Nanobody design against a LysR family regulator from Treponema phagedenis

The target was a LysR family transcriptional regulator from Treponema phagedenis, possibly a single domain of the full protein. Its site was mostly helical, with lysines and acidic residues interspersed among tyrosines and a few aliphatic side chains.

Target sequence: MKNKFNHYIKITLVNENKFFGPGVYDLLTLIKKEGAIKTAAQKMGLSYSKALKMIGNMEKELGSKIVDRKSGGITGGESTLTEYAEQFLENYKKFEEEVKSYSEKIFNKYF

Starting nanobody: EVQLVESGGGLVQAGGFLRLSCELRGSTFSSFTVAWFRQAPGKEREFVAGMNSSSSTTEFVKGRFTISRDNAKSTVYLQMSSLKPEDTAIYFCARSLLMRIPTEPDLYGYWGRGTQVTVSS

Predicted complex (target, then binder):
């Protein structure tokens, strides 16, 4: 970068309300890795109730299940991402990568 | 496929400086968090410095090491100064699974092979 400044893009997905961005991406990625909502929330410095609200909001806005709690974990025991959620994460990552790549090109065109 | 390639390691006298480079290949560099870790013989990997796509940085080594990035070259740098023998380690570049800057090695999904830094007294 040769200019005094650069640019920053944060991509937030919206239906009726905002429901997905970098924070939700990180939470779901950690749920997939850790297998538990509570553990994932802890590693992000979020309360369990905040993590549930984020997941619930995404499910509400999309009308689709995002986290499946098959093992009956009462306090956030075992949890997995649905197949829909995994594909959603993959698509968001690709979208974000393409947008940021293009925005860097455009930024350099004007600045 | 994501690849990380470190370079710039070597032997240096105490008090000296080195600049390590980490080239990212296979995906958009600016969209994810990159960090440097180090591992001395017999020790666990230790977070050194990290940087996310918003140019936020986190440093662990008393301001002697500075992380920076060149998005045009898809490269992250670690500028090391006032080197001490205890800085001797293999230095790894890693890409986070998350968009924030974690300090835990197991939250990084892609690792380079490492570059040796040896600081002699």
């Amino acid at each position: 970068m040769k200019n005094k400044f650069n640019h920053y893009i944060k991509i937030t997905l919206v239906n009726e309300n905002k429901f997905f961005g970098p924070g939700v991406y990180d939470l779901l990625t950690l749920i997939k890795k850790e297998g538990a909502i509570k553990t994932a929330a802890q590693k992000m410095g979020l309360s369990y109730s905040k993590a549930l609200k984020m997941i619930g909001n995404m499910e509400k806005e999309l009308g689709s299940k995002i986290v499946d709690r098959k093992s009956g974990g009462i306090t956030g025991g075992e949890s997995t991402l649905t197949e829909y959620a995994e594909q959603f994460l993959e698509n968001y990552k690709k979208f974000e990568e393409e947008v940021k790549s293009y925005s860097e090109k455009i930024f350099n065109k004007y600045f | 496929e994501v690849q990380l390639v470190e370079s710039g390691g070597g032997l240096v006298q105490a008090g000296g400086f080195l600049r390590l480079s980490c080239e990212l290949r296979g995906s958009t560099f600016s969209s994810f968090t990159v960090a440097w870790f180090r591992q001395a013989p017999g020790k666990e990997r230790e977070f050194v410095a990290g940087m996310n796509s918003s140019s936020s940085t986190t440093e662990f080594v008393k301001g002697r090491f500075t992380i920076s990035r060149d998005n045009a070259k898809s490269t992250v740098y670690l500028q090391m100064s006032s080197l001490k023998p205890e800085d001797t380690a293999i230095y790894f570049c890693a890409r986070s699974l998350l968009m924030r800057i974690p300090t835990e090695p197991d939250l990084y999904g892609y690792w380079g092979r490492g570059t040796q830094v040896t600081v002699s007294s």

Numbering runs sequentially along each chain and follows no antibody scheme. All structures and binding effects described here were computed, and none was measured. Each variant was built on the best design so far, the current lead, and compared with it.

1. The first replacement was S53D in CDR2, made in a starting design that could not be placed reliably on the target. Predicted affinity was far higher, and the variant became the current lead. Asp53 lay against target Lys100 and formed a salt bridge with it. That charge pair probably anchored the loop, despite the nearby negative charge of target Glu96.

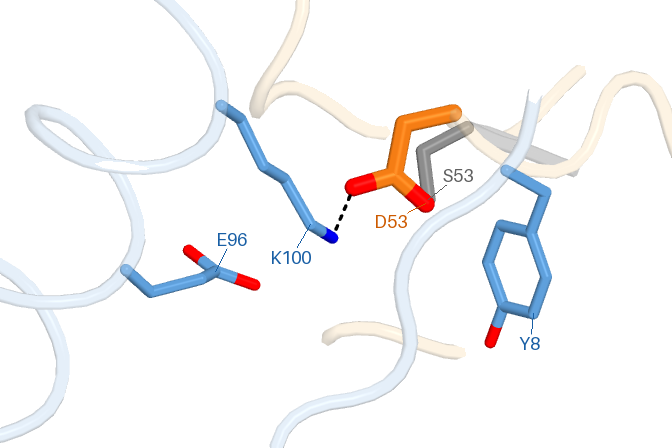
S53D near target Tyr8, Glu96 and Lys100, with the old side chain in gray, the new one in orange and target residues in blue. Throughout, dashed lines are the polar contacts of just the one model drawn; the text counts only contacts that most of the models share.

2. E104R reversed the charge of a CDR3 glutamate that had no persistent target contact. The variant ranked lower and was dropped. Arg104 lay against the similarly charged target Lys43, and the nanobody shifted, losing the packing of Asp53 on target Lys100 and of Ser54 on target Tyr8. Repulsion may have driven the movement.

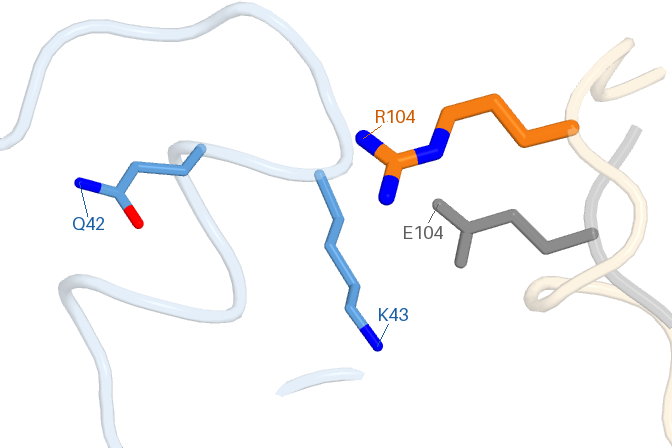
E104R beside target Gln42 and Lys43.

3. D53N exchanged the aspartate paired with target Lys100 for its neutral amide. This variant was predicted to bind far worse and was discarded. No reliable binding mode remained. Because asparagine is nearly the same size as aspartate, the charge was probably what mattered.

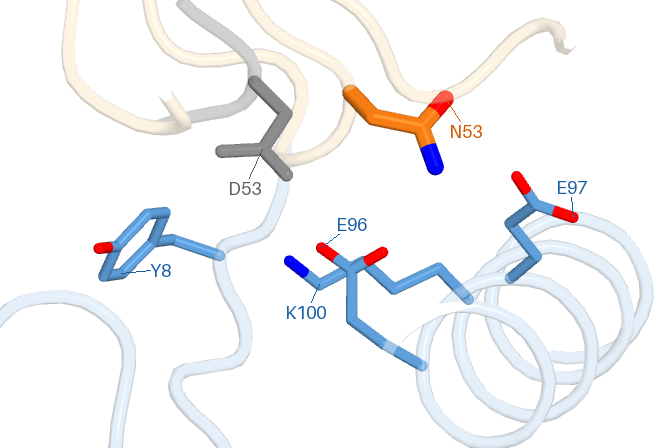
D53N among target Tyr8, Glu96, Glu97 and Lys100.

4. S54A in CDR2 was combined with M99Y in CDR3. Ser54 had rested on target Tyr8, while Met99 had packed against target Pro22, Tyr25, Tyr92 and Glu96, its backbone hydrogen bonded to target Asp26. The pair ranked higher and was carried forward. Ala54 stayed on Tyr8, and Tyr99 kept the methionine's contacts while adding packing on Asp26 and hydrogen bonds to target Lys93 and Glu96. Binder Phe32 also settled against target Lys93 and Glu97, although Asp106 lost a salt bridge to target Lys43. Tyrosine plausibly suited a hydrophobic pocket with a charged rim, but the two replacements were not tested separately.

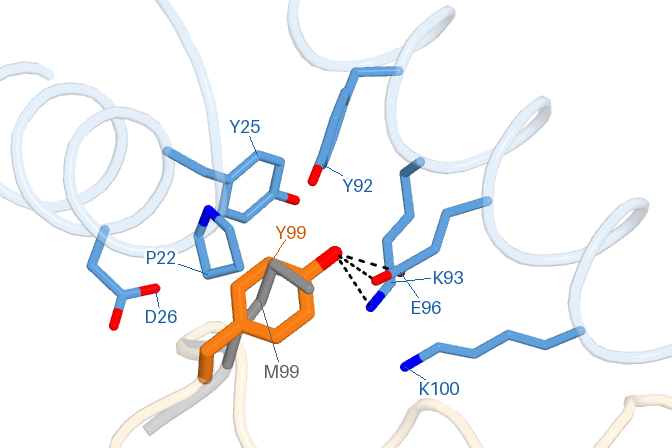
M99Y among target Pro22, Tyr25, Asp26, Tyr92, Lys93 and Glu96.

5. L97F and Y99D changed two CDR3 residues: Leu97, which only grazed target Tyr25 and Thr29, and the pocket-filling Tyr99. Predicted affinity was much lower, so neither was kept. The complex no longer had a dependable orientation. Aspartate would remove the ring and put negative charge near target Asp26 and Glu96, though the bulkier Phe97 could also have contributed.

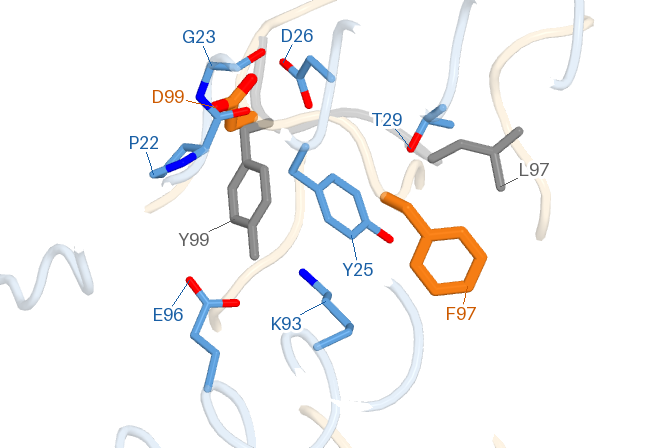
Y99D and L97F laid onto the earlier design's pose, near target Pro22, Tyr25, Asp26, Thr29 and Glu96.

6. T28L, S31A and F32Y were made together in CDR1. Thr28 had touched target Ser101, and Phe32 had lain on target Lys93 and Glu97. Ser31 had packed on target Lys100, with a backbone hydrogen bond to Lys93. The variant was expected to be a stronger binder and became the current lead. Leu28 spread across target Glu97, Lys100 and Ser101, Ala31 kept only the backbone bond, and Tyr32 added a hydrogen bond to Glu97. Broader coverage of this helix and the new hydroxyl may both have helped.

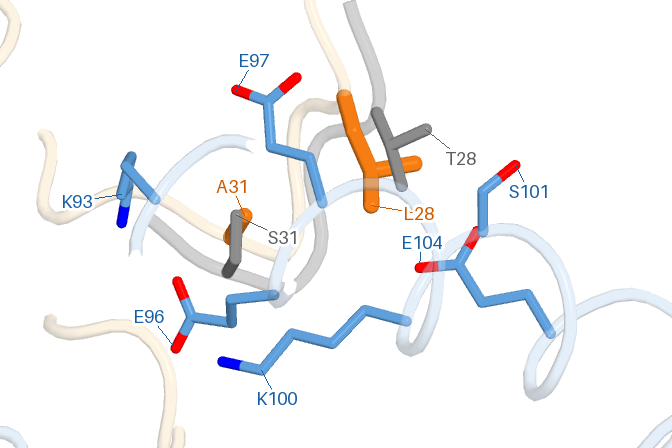
T28L and S31A along target Lys93, Glu97, Lys100 and Ser101.

7. S30N in CDR1 was paired with R100L in CDR3. Ser30 had hydrogen bonded to target Glu104. Arg100 had packed on target Met44 and bonded to the backbone of target Lys43, while its own backbone bonded to target Asp26. Predicted affinity was essentially unchanged, and the current lead stood. Asn30 kept the Glu104 bond and added a backbone-mediated one with target Lys100. Leu100 retained the Asp26 and Met44 contacts, and binder Glu104 gained a salt bridge to Lys43. The arginine side chain therefore seemed dispensable.

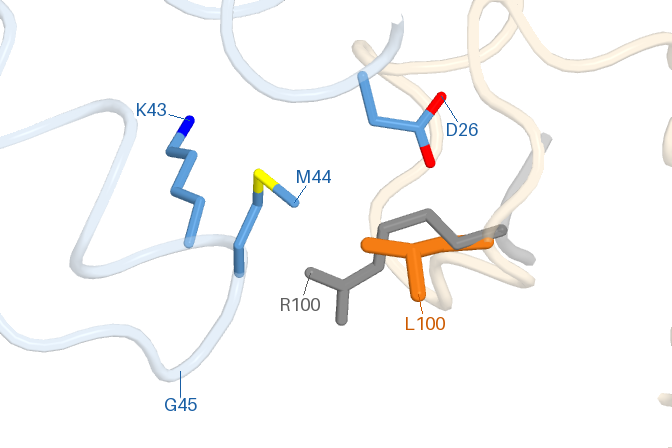
R100L near target Asp26, Lys43, Met44 and Gly45.

8. R100A, P102T and D106S all fell in CDR3. Arg100 had contacted target Asp26, Lys43 and Met44, Pro102 had no lasting partner, and Asp106 had met target Lys33 through packing and a backbone hydrogen bond. This combination was predicted to bind better, and all three were retained. Ala100 and Ser106 kept just the backbone bonds to Asp26 and Lys33, and Thr102 made no stable contact. Binder Glu104 again paired with target Lys43, but it had also done so in the previous variant without a net gain, so the contacts did not fully explain the result.

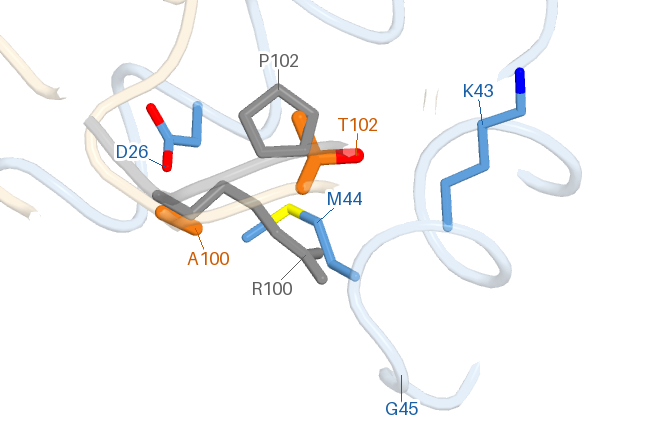
R100A and P102T, with target Asp26, Lys43, Met44 and Gly45.

9. Y32E replaced the CDR1 ring that lay on target Lys93 and Glu97 and hydrogen bonded to the latter. The variant was expected to be a weaker binder and was set aside. Glu32 lost those contacts and sat near the like charge of Glu97, while binder Tyr99 lost its bond to Lys93. A ring apparently served this mixed-charge surface better than an acid.

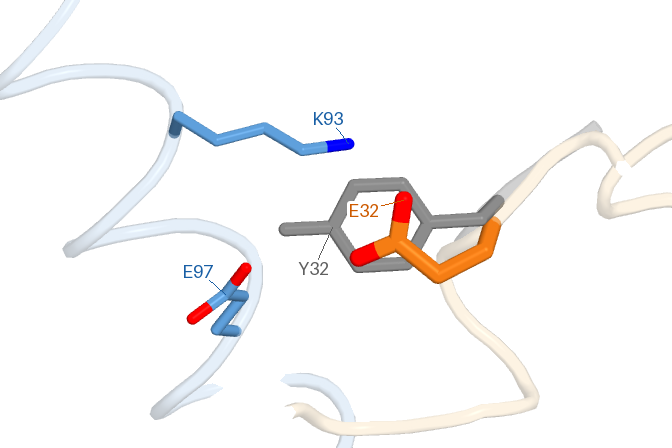
Y32E beside target Lys93 and Glu97.

10. Y99N put a small amide in place of the tyrosine that reached target Pro22, Tyr25, Asp26, Tyr92, Lys93 and Glu96. It ranked lower and was not adopted. Asn99 touched only Pro22 and Asp26, and an extra hydrogen bond to Asp26 seemingly could not compensate for the half-empty pocket.

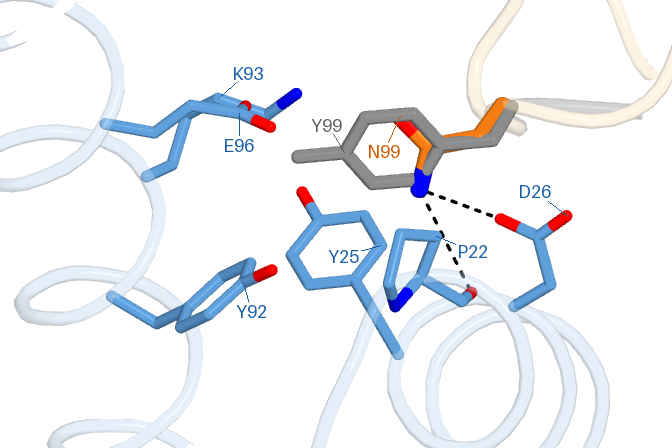
Y99N among target Pro22, Tyr25, Asp26, Tyr92, Lys93 and Glu96.

11. A31Q, Y99V and S106E altered the pocket tyrosine and two small residues whose backbone-mediated bonds held target Lys93 and Lys33, respectively. Binding was predicted to be far worse, leaving the current lead in place. No convincing complex was obtained. Valine was probably too short for the pocket, although the longer side chains at 31 and 106 might also have interfered.

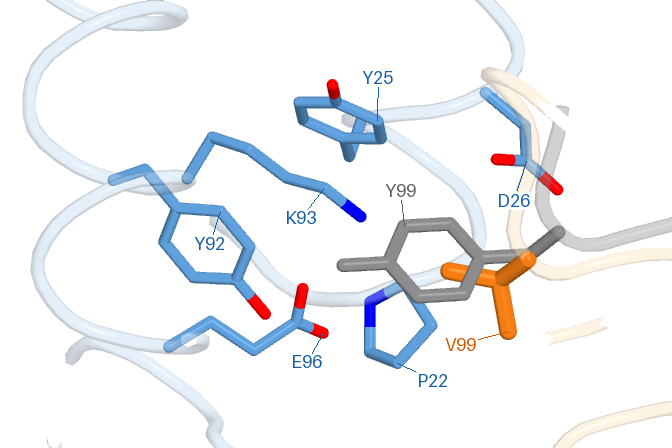
Y99V with target Pro22, Tyr25, Asp26, Tyr92, Lys93 and Glu96.

12. L28R and Y32L returned to CDR1, where Leu28 had covered target Glu97, Lys100 and Ser101, and Tyr32 had engaged target Lys93 and Glu97. Predicted affinity was much lower, and both were rejected. Arg28 traded Lys100 for target Glu98, Leu32 made no consistent contact, and binder Ser30 lost its bond to target Glu104. A new salt bridge from binder Arg95 to Glu97 did not offset this. The missing ring was a likely factor, though it was not isolated here.

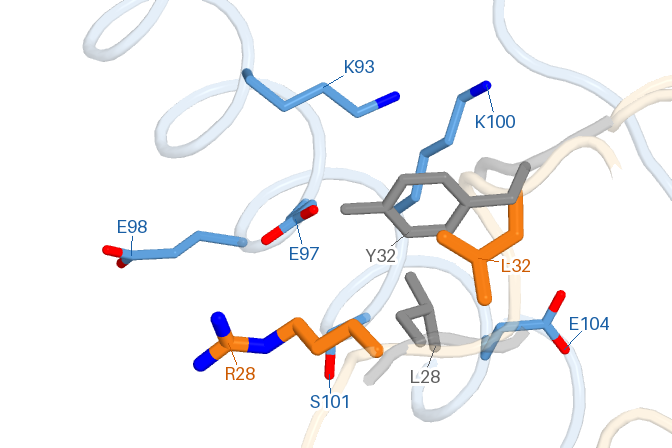
L28R and Y32L along target Lys93, Glu97, Glu98, Lys100 and Ser101.

13. S30D, D53Y and E104N touched all three CDRs. Ser30 had bonded to target Glu104, Asp53 had contacted target Tyr8 and Lys100, and binder Glu104 had paired with target Lys43. The variant ranked far lower and was not kept. Asp30 contacted Lys100 but faced the negative charge of target Glu104, Tyr53 lay on target Lys10 and Pro22, and Asn104 scarcely reached Lys43. Losing both salt bridges while adding a repulsion could account for the drop.

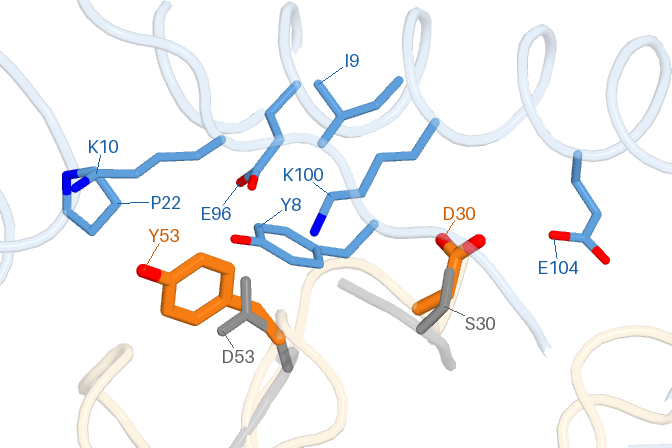
D53Y and S30D near target Tyr8, Lys10, Pro22, Lys100 and Glu104.

14. L98S changed the CDR3 leucine that nestled against target Asp26, Thr29 and Leu30. The variant was expected to be a far weaker binder and was discarded. This single replacement left the binding mode uncertain, suggesting that the leucine was a hydrophobic anchor.

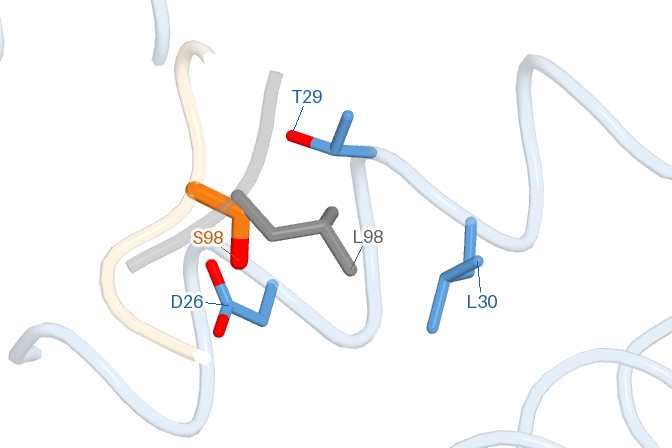
L98S laid onto the earlier design's pose, beside target Asp26, Thr29 and Leu30.

15. Y32E was tried again, now with A54P in CDR2. Tyr32 had lain on target Lys93 and Glu97, and Ala54 on target Tyr8. The pair was predicted to bind worse, so the current lead remained. Pro54 kept the Tyr8 contact, but Glu32 merely brushed Lys93, and binder Ser30, Asp53 and Tyr99 each lost a polar interaction. Since Y32E alone had also ranked lower, the proline need not have been responsible.

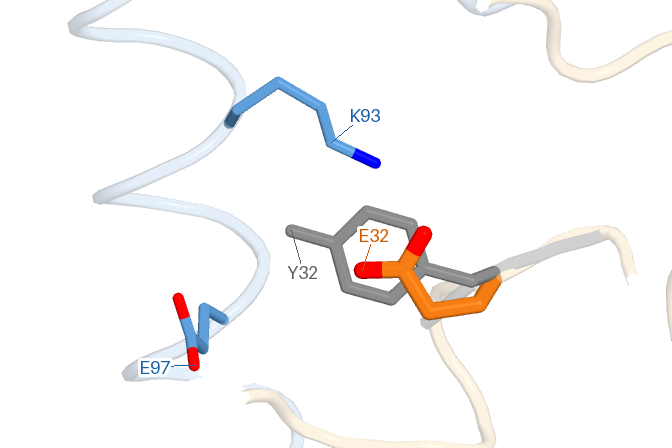
Y32E near target Lys93 and Glu97.

16. L98A shortened the leucine on target Asp26, Thr29 and Leu30 to a methyl group. It ranked far lower and was dropped. As with serine, the nanobody could not be positioned with confidence. Nonpolar character alone thus seemed insufficient without leucine's bulk.

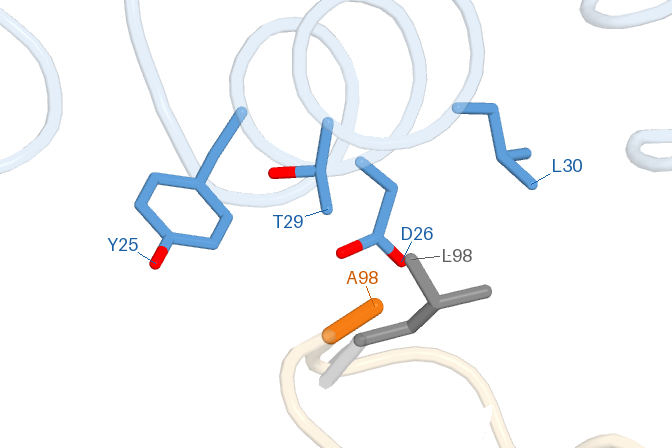
L98A laid onto the earlier design's pose, near target Tyr25, Asp26, Thr29 and Leu30.

17. V34M in CDR1 accompanied L97I in CDR3. Val34 had no regular target contact, and Leu97 only skimmed target Tyr25 and Thr29. Predicted affinity was higher, making this the current lead. Ile97 packed against Thr29, while Met34 remained out of steady contact. The branched isoleucine may have fitted the helix more closely, but an indirect effect of methionine on the loops could not be excluded.

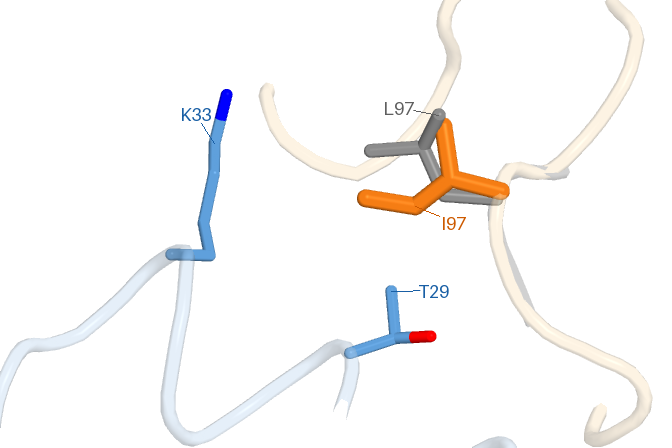
L97I beside target Thr29 and Lys33.

That last variant was the best overall. It had a confidently modelled interface and ranked far higher than the start, carrying T28L, S31A, F32Y, V34M, S53D, S54A, L97I, M99Y, R100A, P102T and D106S.

Final nanobody: EVQLVESGGGLVQAGGFLRLSCELRGSLFSAYTMAWFRQAPGKEREFVAGMNDASSTTEFVKGRFTISRDNAKSTVYLQMSSLKPEDTAIYFCARSILYAITTEPSLYGYWGRGTQVTVSS

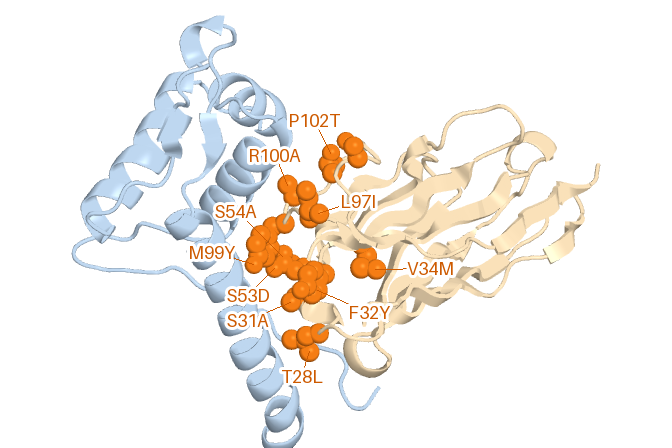
The final complex, with the target in pale blue, the binder in pale orange and side chains that differ from the start as orange spheres.

The predictions favored three main anchors on the binder: a negative charge at 53 for target Lys100, a leucine-sized hydrophobe at 98 against target Thr29 and Leu30, and a tyrosine at 99 packing on target Pro22, Tyr25 and Tyr92 while bonding to Lys93 and Glu96. Around these, they favored a ring at 32 over target Lys93 and Glu97, an acid at 104 facing target Lys43, and a neutral hydrogen bond donor at 30 for target Glu104. Leu28 and Ile97 added packing, and small residues sufficed at 31, 100 and 106, where the hydrogen bonds involved backbone, although these choices were only tested in combinations. The predictions argued against neutralizing 53, shrinking 98 or 99, and placing an acid at 32 or a positive charge at 104.